Antibody variants against a bacterial HicA family toxin

The starting design is an antibody Fv, made of VH and VL chains, set against a HicA family toxin from a bacterial type II toxin-antitoxin system. All structures and effects on binding described here come from computation, not experiment.

Target sequence: MPKNIPSLKPKELIKLLEQAGCTFHREGKGDHCLYTREVDGKRRVVPIYMGAREMSPGYVLRIFRQFGFTDEEVESLLS

Starting design: VH: QITLKESGPTLVKPTQTLTLTCTFSGFSLSERFVYVSWIRQPPGKALEWLASIDYDDDKTYNPSLKSRLTVTKDTSKNQVVLTMTNMDPVDTATYYCARSRKGPLKYWGQGTLVTVSS VL: DIQMTQSPSSLSTSVGDRVTITCRASQDIMGYLAWYQQKPGKAPKLLIYDASKLQSGVASRFSGSGSGTDFTFTISSLQPEDVATYFCQQYESKPLTFGQGTKLEIK

This is the structural model for those sequences.
């Protein structure tokens, strides 16, 4: 596991994802938003639940991994 | 370096409101991912998390006690204050404040024993 | 709420022995688990974080392992100063929750 992953508020996660090259795609069902990332010629579309007041470190890590970030990249973004 | 210390009354009567102050040094509560948490421990029993306040002034409470708890901060005084209403003898415990960054509680105050009795 | 169940509740063993304490979470916490040592009249001291990472300044005889729901804390060779109560704590989700503790004594 990557070292010392924090919990994040939804807006903090979105800001980090945008800084790392992810872009808003569209609103999804319920409290979900869809974000995309293009890496190595492949486009990833990831639904993000925005309804929680605070996102757990496990959820945060899962989102970054679904976008294809390496553990080292995640540690750097959250340092 | 980083220190925390709890202060407040050591004896409280049932139904009274407890106010505890955590005074800290060596860090700012504005530092990213930093939390100050209140935890209590009844004599001989497990630790129980009460509340946290973070770097964005966001507050979280133990749901079983939420209606009785308020946590605030005063960054100019390097203090975090816990208020717990309607105290009962079962609330007798040592109360700690602790600081974390990104999860684990690395720095703890010495604790203050609060006894609730008539 | 995620409940943390420790085993055993107490343990008495000899200096030099290997000590193993387990902690089980009622839900998947991945690796967001800490181990604390608490001596009588003192605040807890962080030993292990993220299930397996040794906190700075902590002796190398302490270690942790596991992921998901099942976690193990180990003292490779018990020393007299290790007499204490040990707690696990999860920080995957609020409310933050602690195990009930394991009281470690020397025979």
């Amino acid at each position: 596991m990557p070292k010392n992953i924090p919990s994040l508020k939804p807006k903090e996660l979105i800001k980090l994802l945008e800084q790392a090259g992810c872009t808003f795609h569209r609103e999804g069902k319920g409290d979900h938003c869809l974000y995309t990332r293009e890496v190595d010629g492949k486009r990833r579309v990831v639904p993000i639940y925005m309804g929680a007041r605070e996102m757990s470190p496990g959820y945060v890590l899962r989102i970054f991994r679904q976008f294809g970030f390496t553990d080292e990249e995640v540690e750097s973004l959250l340092s | 370096q980083i220190t925390l210390k709890e202060s407040g009354p050591t004896l409280v009567k049932p139904t009274q409101t407890l106010t505890l102050t955590c005074t800290f040094s060596g860090f700012s509560l504005s530092e990213r991912f930093v939390y100050v948490s209140w935890i209590r421990q009844p004599p001989g029993k497990a630790l129980e998390w009460l509340a946290s306040i973070d770097y964005d002034d966001d507050k979280t409470y133990n749901p079983s006690l939420k209606s009785r708890l308020t946590v605030t901060k005063d960054t100019s005084k390097n203090q975090v204050v816990l208020t717990m209403t309607n105290m009962d003898p079962v609330d007798t415990a040592t109360y700690y404040c602790a600081r974390s960054r990104k999860g684990p509680l690395k720095y703890w105050g010495q604790g203050t024993l609060v006894t609730v009795s008539s | 709420d995620i409940q943390m169940t420790q085993s055993p509740s107490s343990l008495s063993t000899s200096v030099g022995d290997r000590v193993t304490i387990t902690c089980r979470a009622s839900q998947d916490i991945m690796g967001y688990l800490a181990w604390y040592q608490q001596k009588p009249g003192k605040a807890p001291k962080l030993l292990i974080y993220d299930a397996s990472k040794l906190q700075s300044g902590v002796a190398s005889r302490f270690s942790g392992s596991g992921s998901g729901t099942d976690f193990t804390f180990t003292i490779s060779s018990l020393q007299p100063e290790d007499v204490a109560t040990y707690f696990c704590q999860q920080y995957e989700s609020k409310p933050l929750t602690f195990g009930q503790g394991t009281k470690l004594e020397i025979k």

Residues are numbered sequentially along each chain, and binder residues carry the prefix VH or VL. VH F33 rests on target P6, L8 and L78, while VH K102 lies along target N4 and P6. VH D54 pairs with target K9, VH Y55 hydrogen-bonds to target E12, and VH Y35 to target S7 and E54. VL Y32 sits among target M1, I5, P57 and G58. VL E92 hydrogen-bonds to target S56 and the G58 backbone, and VL K94 forms a salt bridge with target E54. This design is the first baseline.

1. Could VH T60→Y give the binder a tighter hold on the target? Yes, a much tighter hold is predicted. In CDR-H2, threonine only grazes target R53, whereas tyrosine lies against target E54 and hydrogen-bonds to it. Its greater reach and polar tip probably explain part of the gain. Elsewhere, VH D56 and VH D58 gain salt bridges to target K9, and VL D28 to target R62, although VH Y35 loses its bond to target S7 and VH D58 its packing against K9. This variant becomes the baseline.

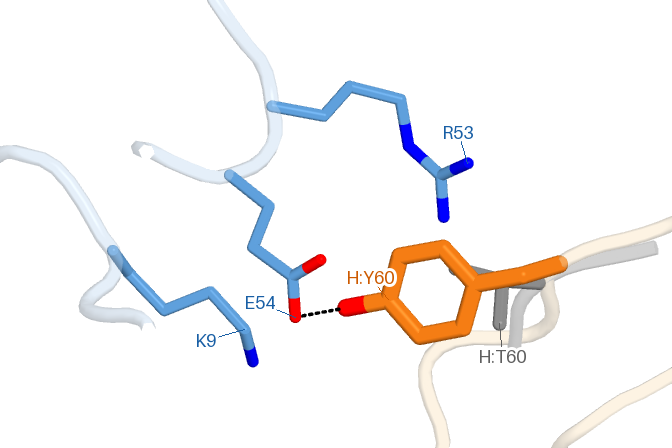
VH T60→Y near target K9, R53 and E54, with the old side chain gray, the new one orange and target residues blue. Here and below, any dashes link polar atoms that lie close in one sampled model; the text goes by what most predictions agree on, which may be fewer bonds.

2. What is the verdict on VL K53→S? It is predicted to be beneficial. The CDR-L2 lysine hydrogen-bonds to the backbone of target M1 and leans on target K3, while serine merely brushes K3. The lost contacts do not explain a gain, though removing a positive charge beside a target lysine may help. The mutation is carried forward.

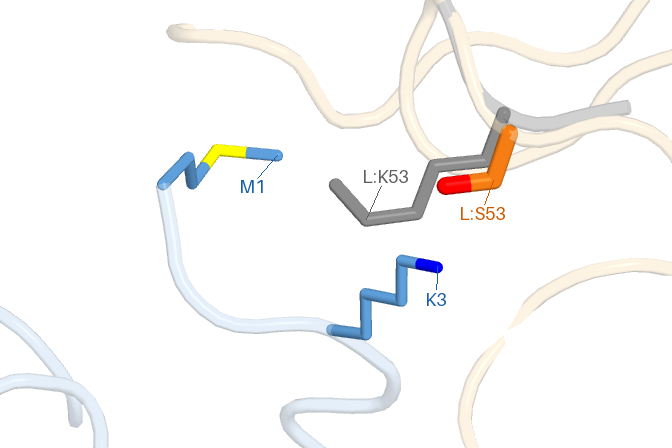
VL K53→S beside target M1 and K3.

3. What is the likely effect of VH D56→G together with VL Y32→F? A large gain in binding is predicted. The CDR-H2 aspartate pairs with target K9 but also sits near the like charge of target E12, and glycine makes no lasting contact. In CDR-L1, phenylalanine keeps tyrosine's contacts with target M1, I5, P57 and G58. Relief of repulsion and a less polar ring on a nonpolar patch are both plausible causes, and their shares cannot be separated. Both mutations join the baseline.

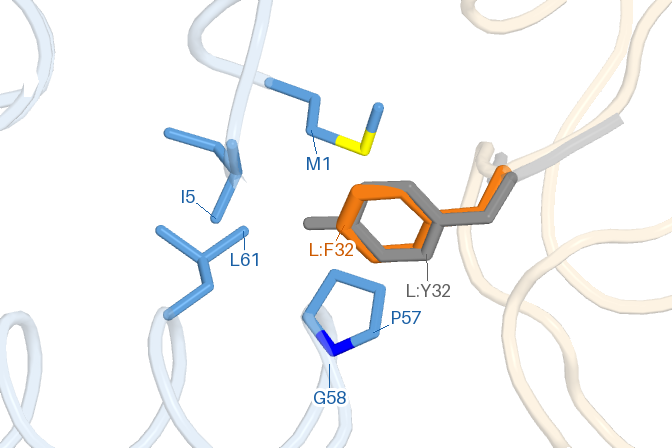
VL Y32→F among target M1, I5, P57, G58 and L61.

4. Is VH Y35→Q with VH Y60→R bad news for binding? Yes, predicted binding weakens. In CDR-H1, glutamine loses the hydrogen bond that VH Y35 makes to target E54. VH Y60 lies against target R53 and E54 and bonds to the latter, while arginine forms a salt bridge with E54 but brings positive charge close to R53. VH Y55 also loses its packing against target E12. Either mutation could be responsible, and the baseline stands.

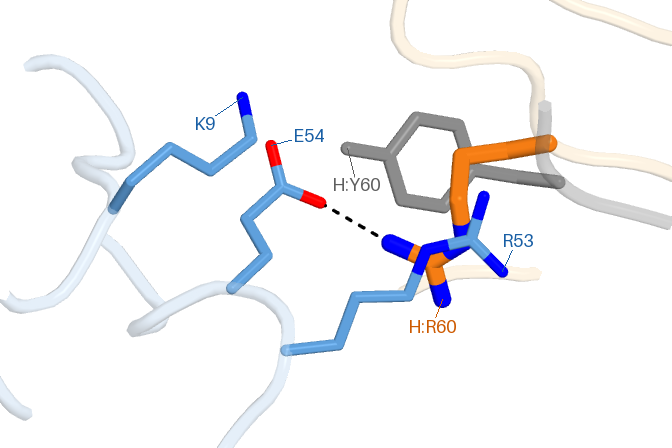
VH Y60→R with target K9, R53 and E54.

5. Does binding survive VH K102→G and VL M30→D intact? No, it weakens sharply in the model. The CDR-H3 lysine lies along target N4 and P6 and hydrogen-bonds to the L78 backbone, but glycine only skims target I5 and P6. The CDR-L1 methionine covers target G58, L61 and R62, whereas aspartate hardly reaches G58. The salt bridge from VL D28 to target R62 also goes. Thinning two patches at once probably accounts for the loss, and neither mutation is kept.

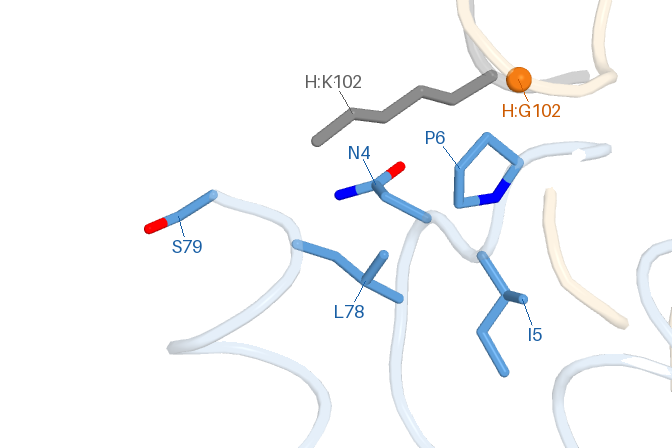
VH K102→G near target N4, I5, P6, L78 and S79.

6. Is the variant with VH Y60→K and VL M30→Q at least as good as the baseline? No, it is predicted to fall far short. Lysine contacts target E54 and forms a salt bridge with it, but replaces tyrosine's packing against target R53 with a nearby like charge. Glutamine makes only glancing contact with target G58, L61 and R62, where methionine sits snugly, and VL D28 loses its salt bridge. Repulsion and poorer packing may both contribute. The baseline is unchanged.

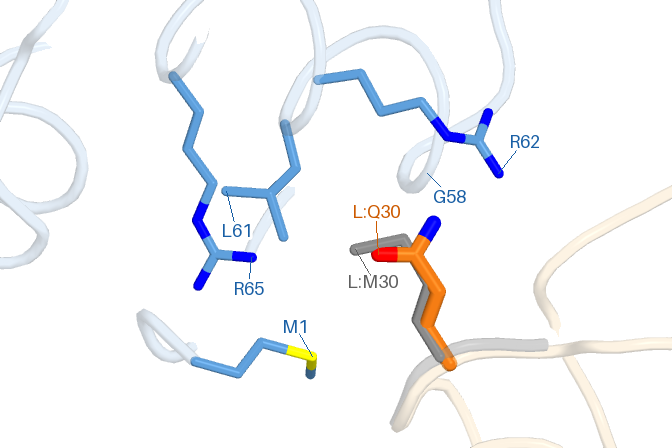
VL M30→Q with target M1, G58, L61, R62 and R65.

7. Could VH Y60→R alone tighten the hold? No, the modelled hold is looser. Arginine lies against target R53 and pairs with target E54, but tyrosine's packing against E54 is gone. Repulsion from R53 seems to offset the salt bridge, suggesting that this mixed-charge patch prefers a neutral ring. This mutation alone could account for the loss in variant 4, leaving the effect of VH Y35→Q unsettled. Tyrosine stays.

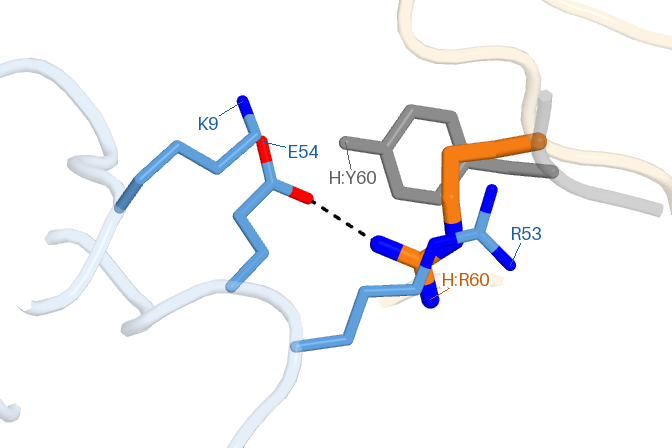
VH Y60→R beside target K9, R53 and E54.

8. What is the verdict on VL M30→V? The prediction is neutral. Valine only brushes target M1, G58 and L61, giving up methionine's closer fit, and VL D28 no longer pairs with target R62. The contacts do not explain why this costs so little. A smaller nonpolar residue may suffice here, and that salt bridge appears dispensable. The baseline keeps methionine.

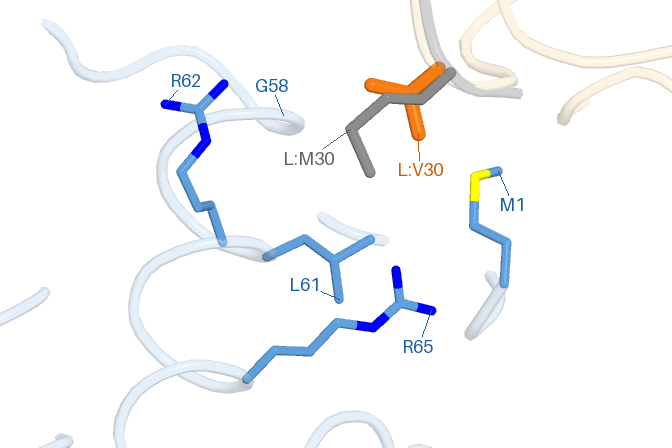
VL M30→V near target M1, G58, L61, R62 and R65.

9. What is the likely effect of VH R32→D with VH K102→M? A large loss in binding is expected. The CDR-H1 arginine only grazes target E12 and L16, and aspartate has no stable contact. Methionine retains lysine's contact with target P6, but loses target N4 and cannot donate the hydrogen bond to the L78 backbone. VL E92 gains packing against target G58, while VH Y55 loses it against target E12. The lysine looks the greater loss, though this pair cannot establish that. Both mutations are dropped.

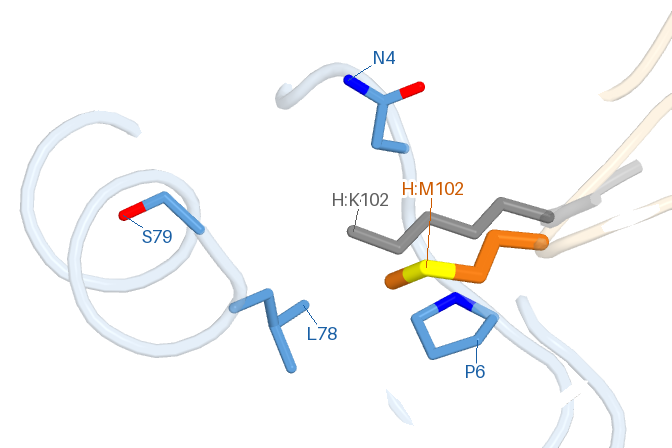
VH K102→M with target N4, P6, L78 and S79.

10. Is VH K102→Y bad news for binding? Yes, computed binding is far weaker. Tyrosine finds no lasting contact, so the packing along target N4 and P6 and the bond to the L78 backbone all disappear. The site seems to suit a slender, flexible chain ending in a hydrogen-bond donor, which a rigid ring imitates poorly. Lysine stays.

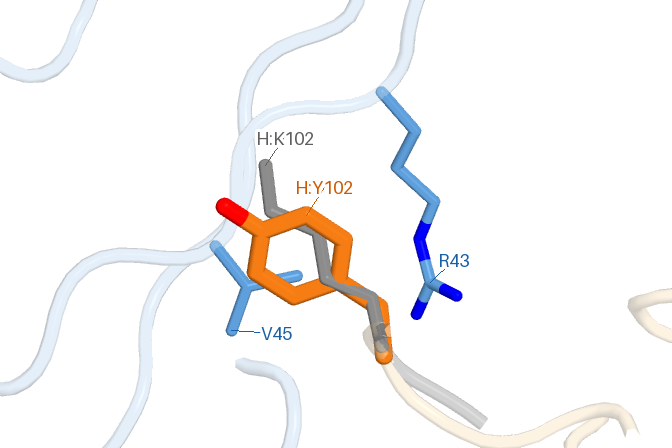
VH K102→Y with target R43 and V45, the old binder laid onto the new pose.

11. Does binding come through VL D50→Y intact? No, it is predicted to weaken. The CDR-L2 aspartate rests on target M1 and hydrogen-bonds to the N4 backbone. Tyrosine leans on target K3 instead, and VL F32 also loses its contact with M1. The new contact apparently cannot make up for these losses, and the baseline stands.

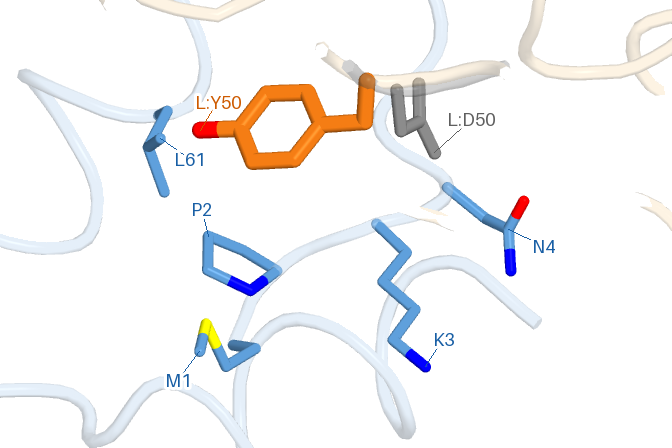
VL D50→Y near target M1, P2, K3, N4 and L61.

12. Does VL M30→D alone clear the bar set by the baseline? No, its predicted binding falls short. Aspartate gains a salt bridge to target R62 as VL D28 loses its own, and methionine's packing against target G58, L61 and R62 is gone. Since valine is tolerated, the cost may come from placing a charge beside nonpolar L61. The loss is smaller than in variant 5, suggesting that VH K102→G adds harm there. Methionine stays.

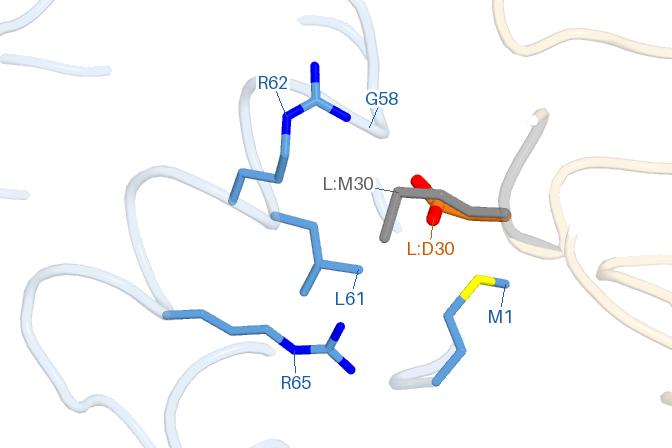
VL M30→D with target M1, G58, L61, R62 and R65.

13. Could VL G31→D give a tighter hold? No, a looser one is predicted. This CDR-L1 glycine scarcely meets target M1, while aspartate presses against it. VL S53 gains a hydrogen bond to target K3, but VL D50 loses its packing against M1, and both VL D28 and VL M30 lose contacts with target R62. A charged side chain may suit M1 poorly and unsettle its neighbors. The mutation is not kept.

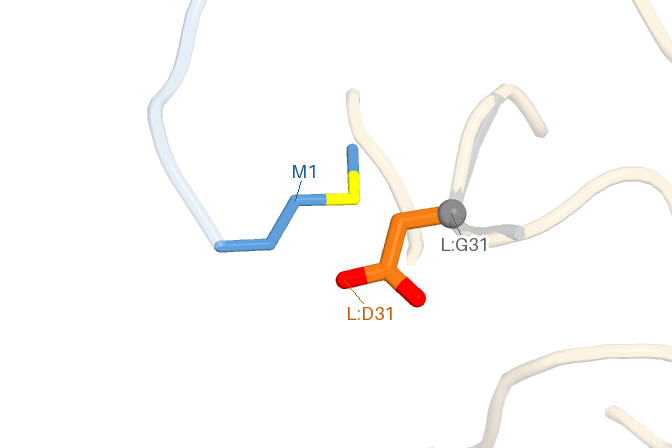
VL G31→D beside target M1.

14. What is the verdict on VH D58→N? It is neutral in the model. The CDR-H2 aspartate lies against target K9 and forms a salt bridge with it, whereas asparagine only skims target K9 and R53. VH Y35 and VH Y55 gain hydrogen bonds to K9, which may compensate. The baseline keeps aspartate.

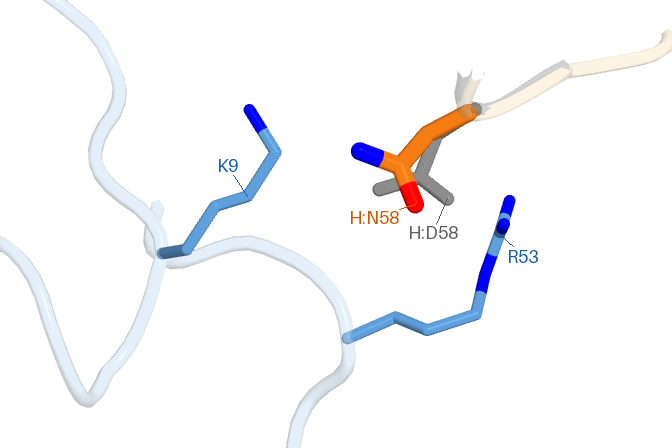
VH D58→N near target K9 and R53.

15. What is the likely effect of VH R32→L? No real change in binding is predicted. Arginine grazes target E12 and L16, and leucine grazes only E12. This position probably lies too near the rim for either side chain to matter much, and the baseline stands.

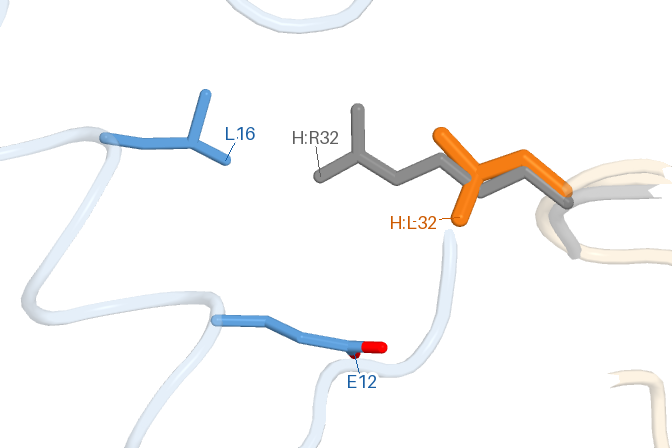
VH R32→L with target E12 and L16.

The best design overall is variant 3, which carries VH T60→Y, VH D56→G, VL K53→S and VL Y32→F. It is predicted to bind far better than the starting design, and its interface is modelled with confidence.

Final design: VH: QITLKESGPTLVKPTQTLTLTCTFSGFSLSERFVYVSWIRQPPGKALEWLASIDYGDDKYYNPSLKSRLTVTKDTSKNQVVLTMTNMDPVDTATYYCARSRKGPLKYWGQGTLVTVSS VL: DIQMTQSPSSLSTSVGDRVTITCRASQDIMGFLAWYQQKPGKAPKLLIYDASSLQSGVASRFSGSGSGTDFTFTISSLQPEDVATYFCQQYESKPLTFGQGTKLEIK

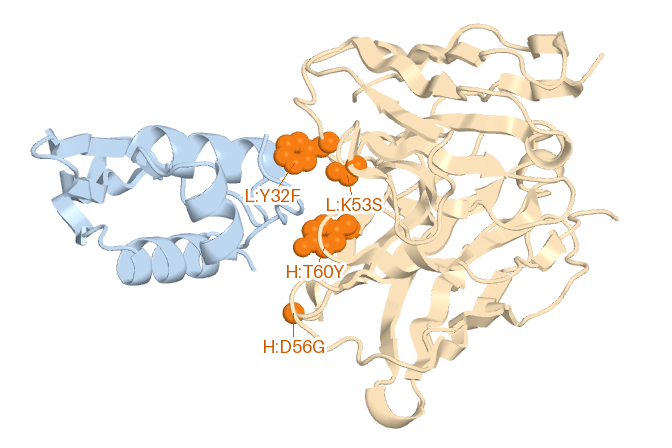
The final complex, with the target pale blue, the binder pale orange and side chains that differ from the start as orange spheres.

The predictions favor a neutral aromatic residue with a polar tip at VH 60, across target R53 and E54, and lysine at VH 102, along target N4 and P6 and reaching the L78 backbone. They also favor aspartate at VL 50, glycine at VL 31, serine over lysine at VL 53, and a nonpolar side chain at VL 30. VH G56 and VL F32 are supported as a pair. The rings of VH F33 and VL F32 cover nonpolar patches, while VH Y35, VH D54, VH Y55, VL E92 and VL K94 supply polar contacts whose individual worth is untested. VH 32 tolerates leucine, and VH 58 asparagine.

The predictions argue against positive charge at VH 60, aspartate at VL 30 or VL 31, and tyrosine at VH 102 or VL 50. On this target, they give little reason to trade good packing for a new salt bridge that sits beside a like charge or merely replaces an existing one.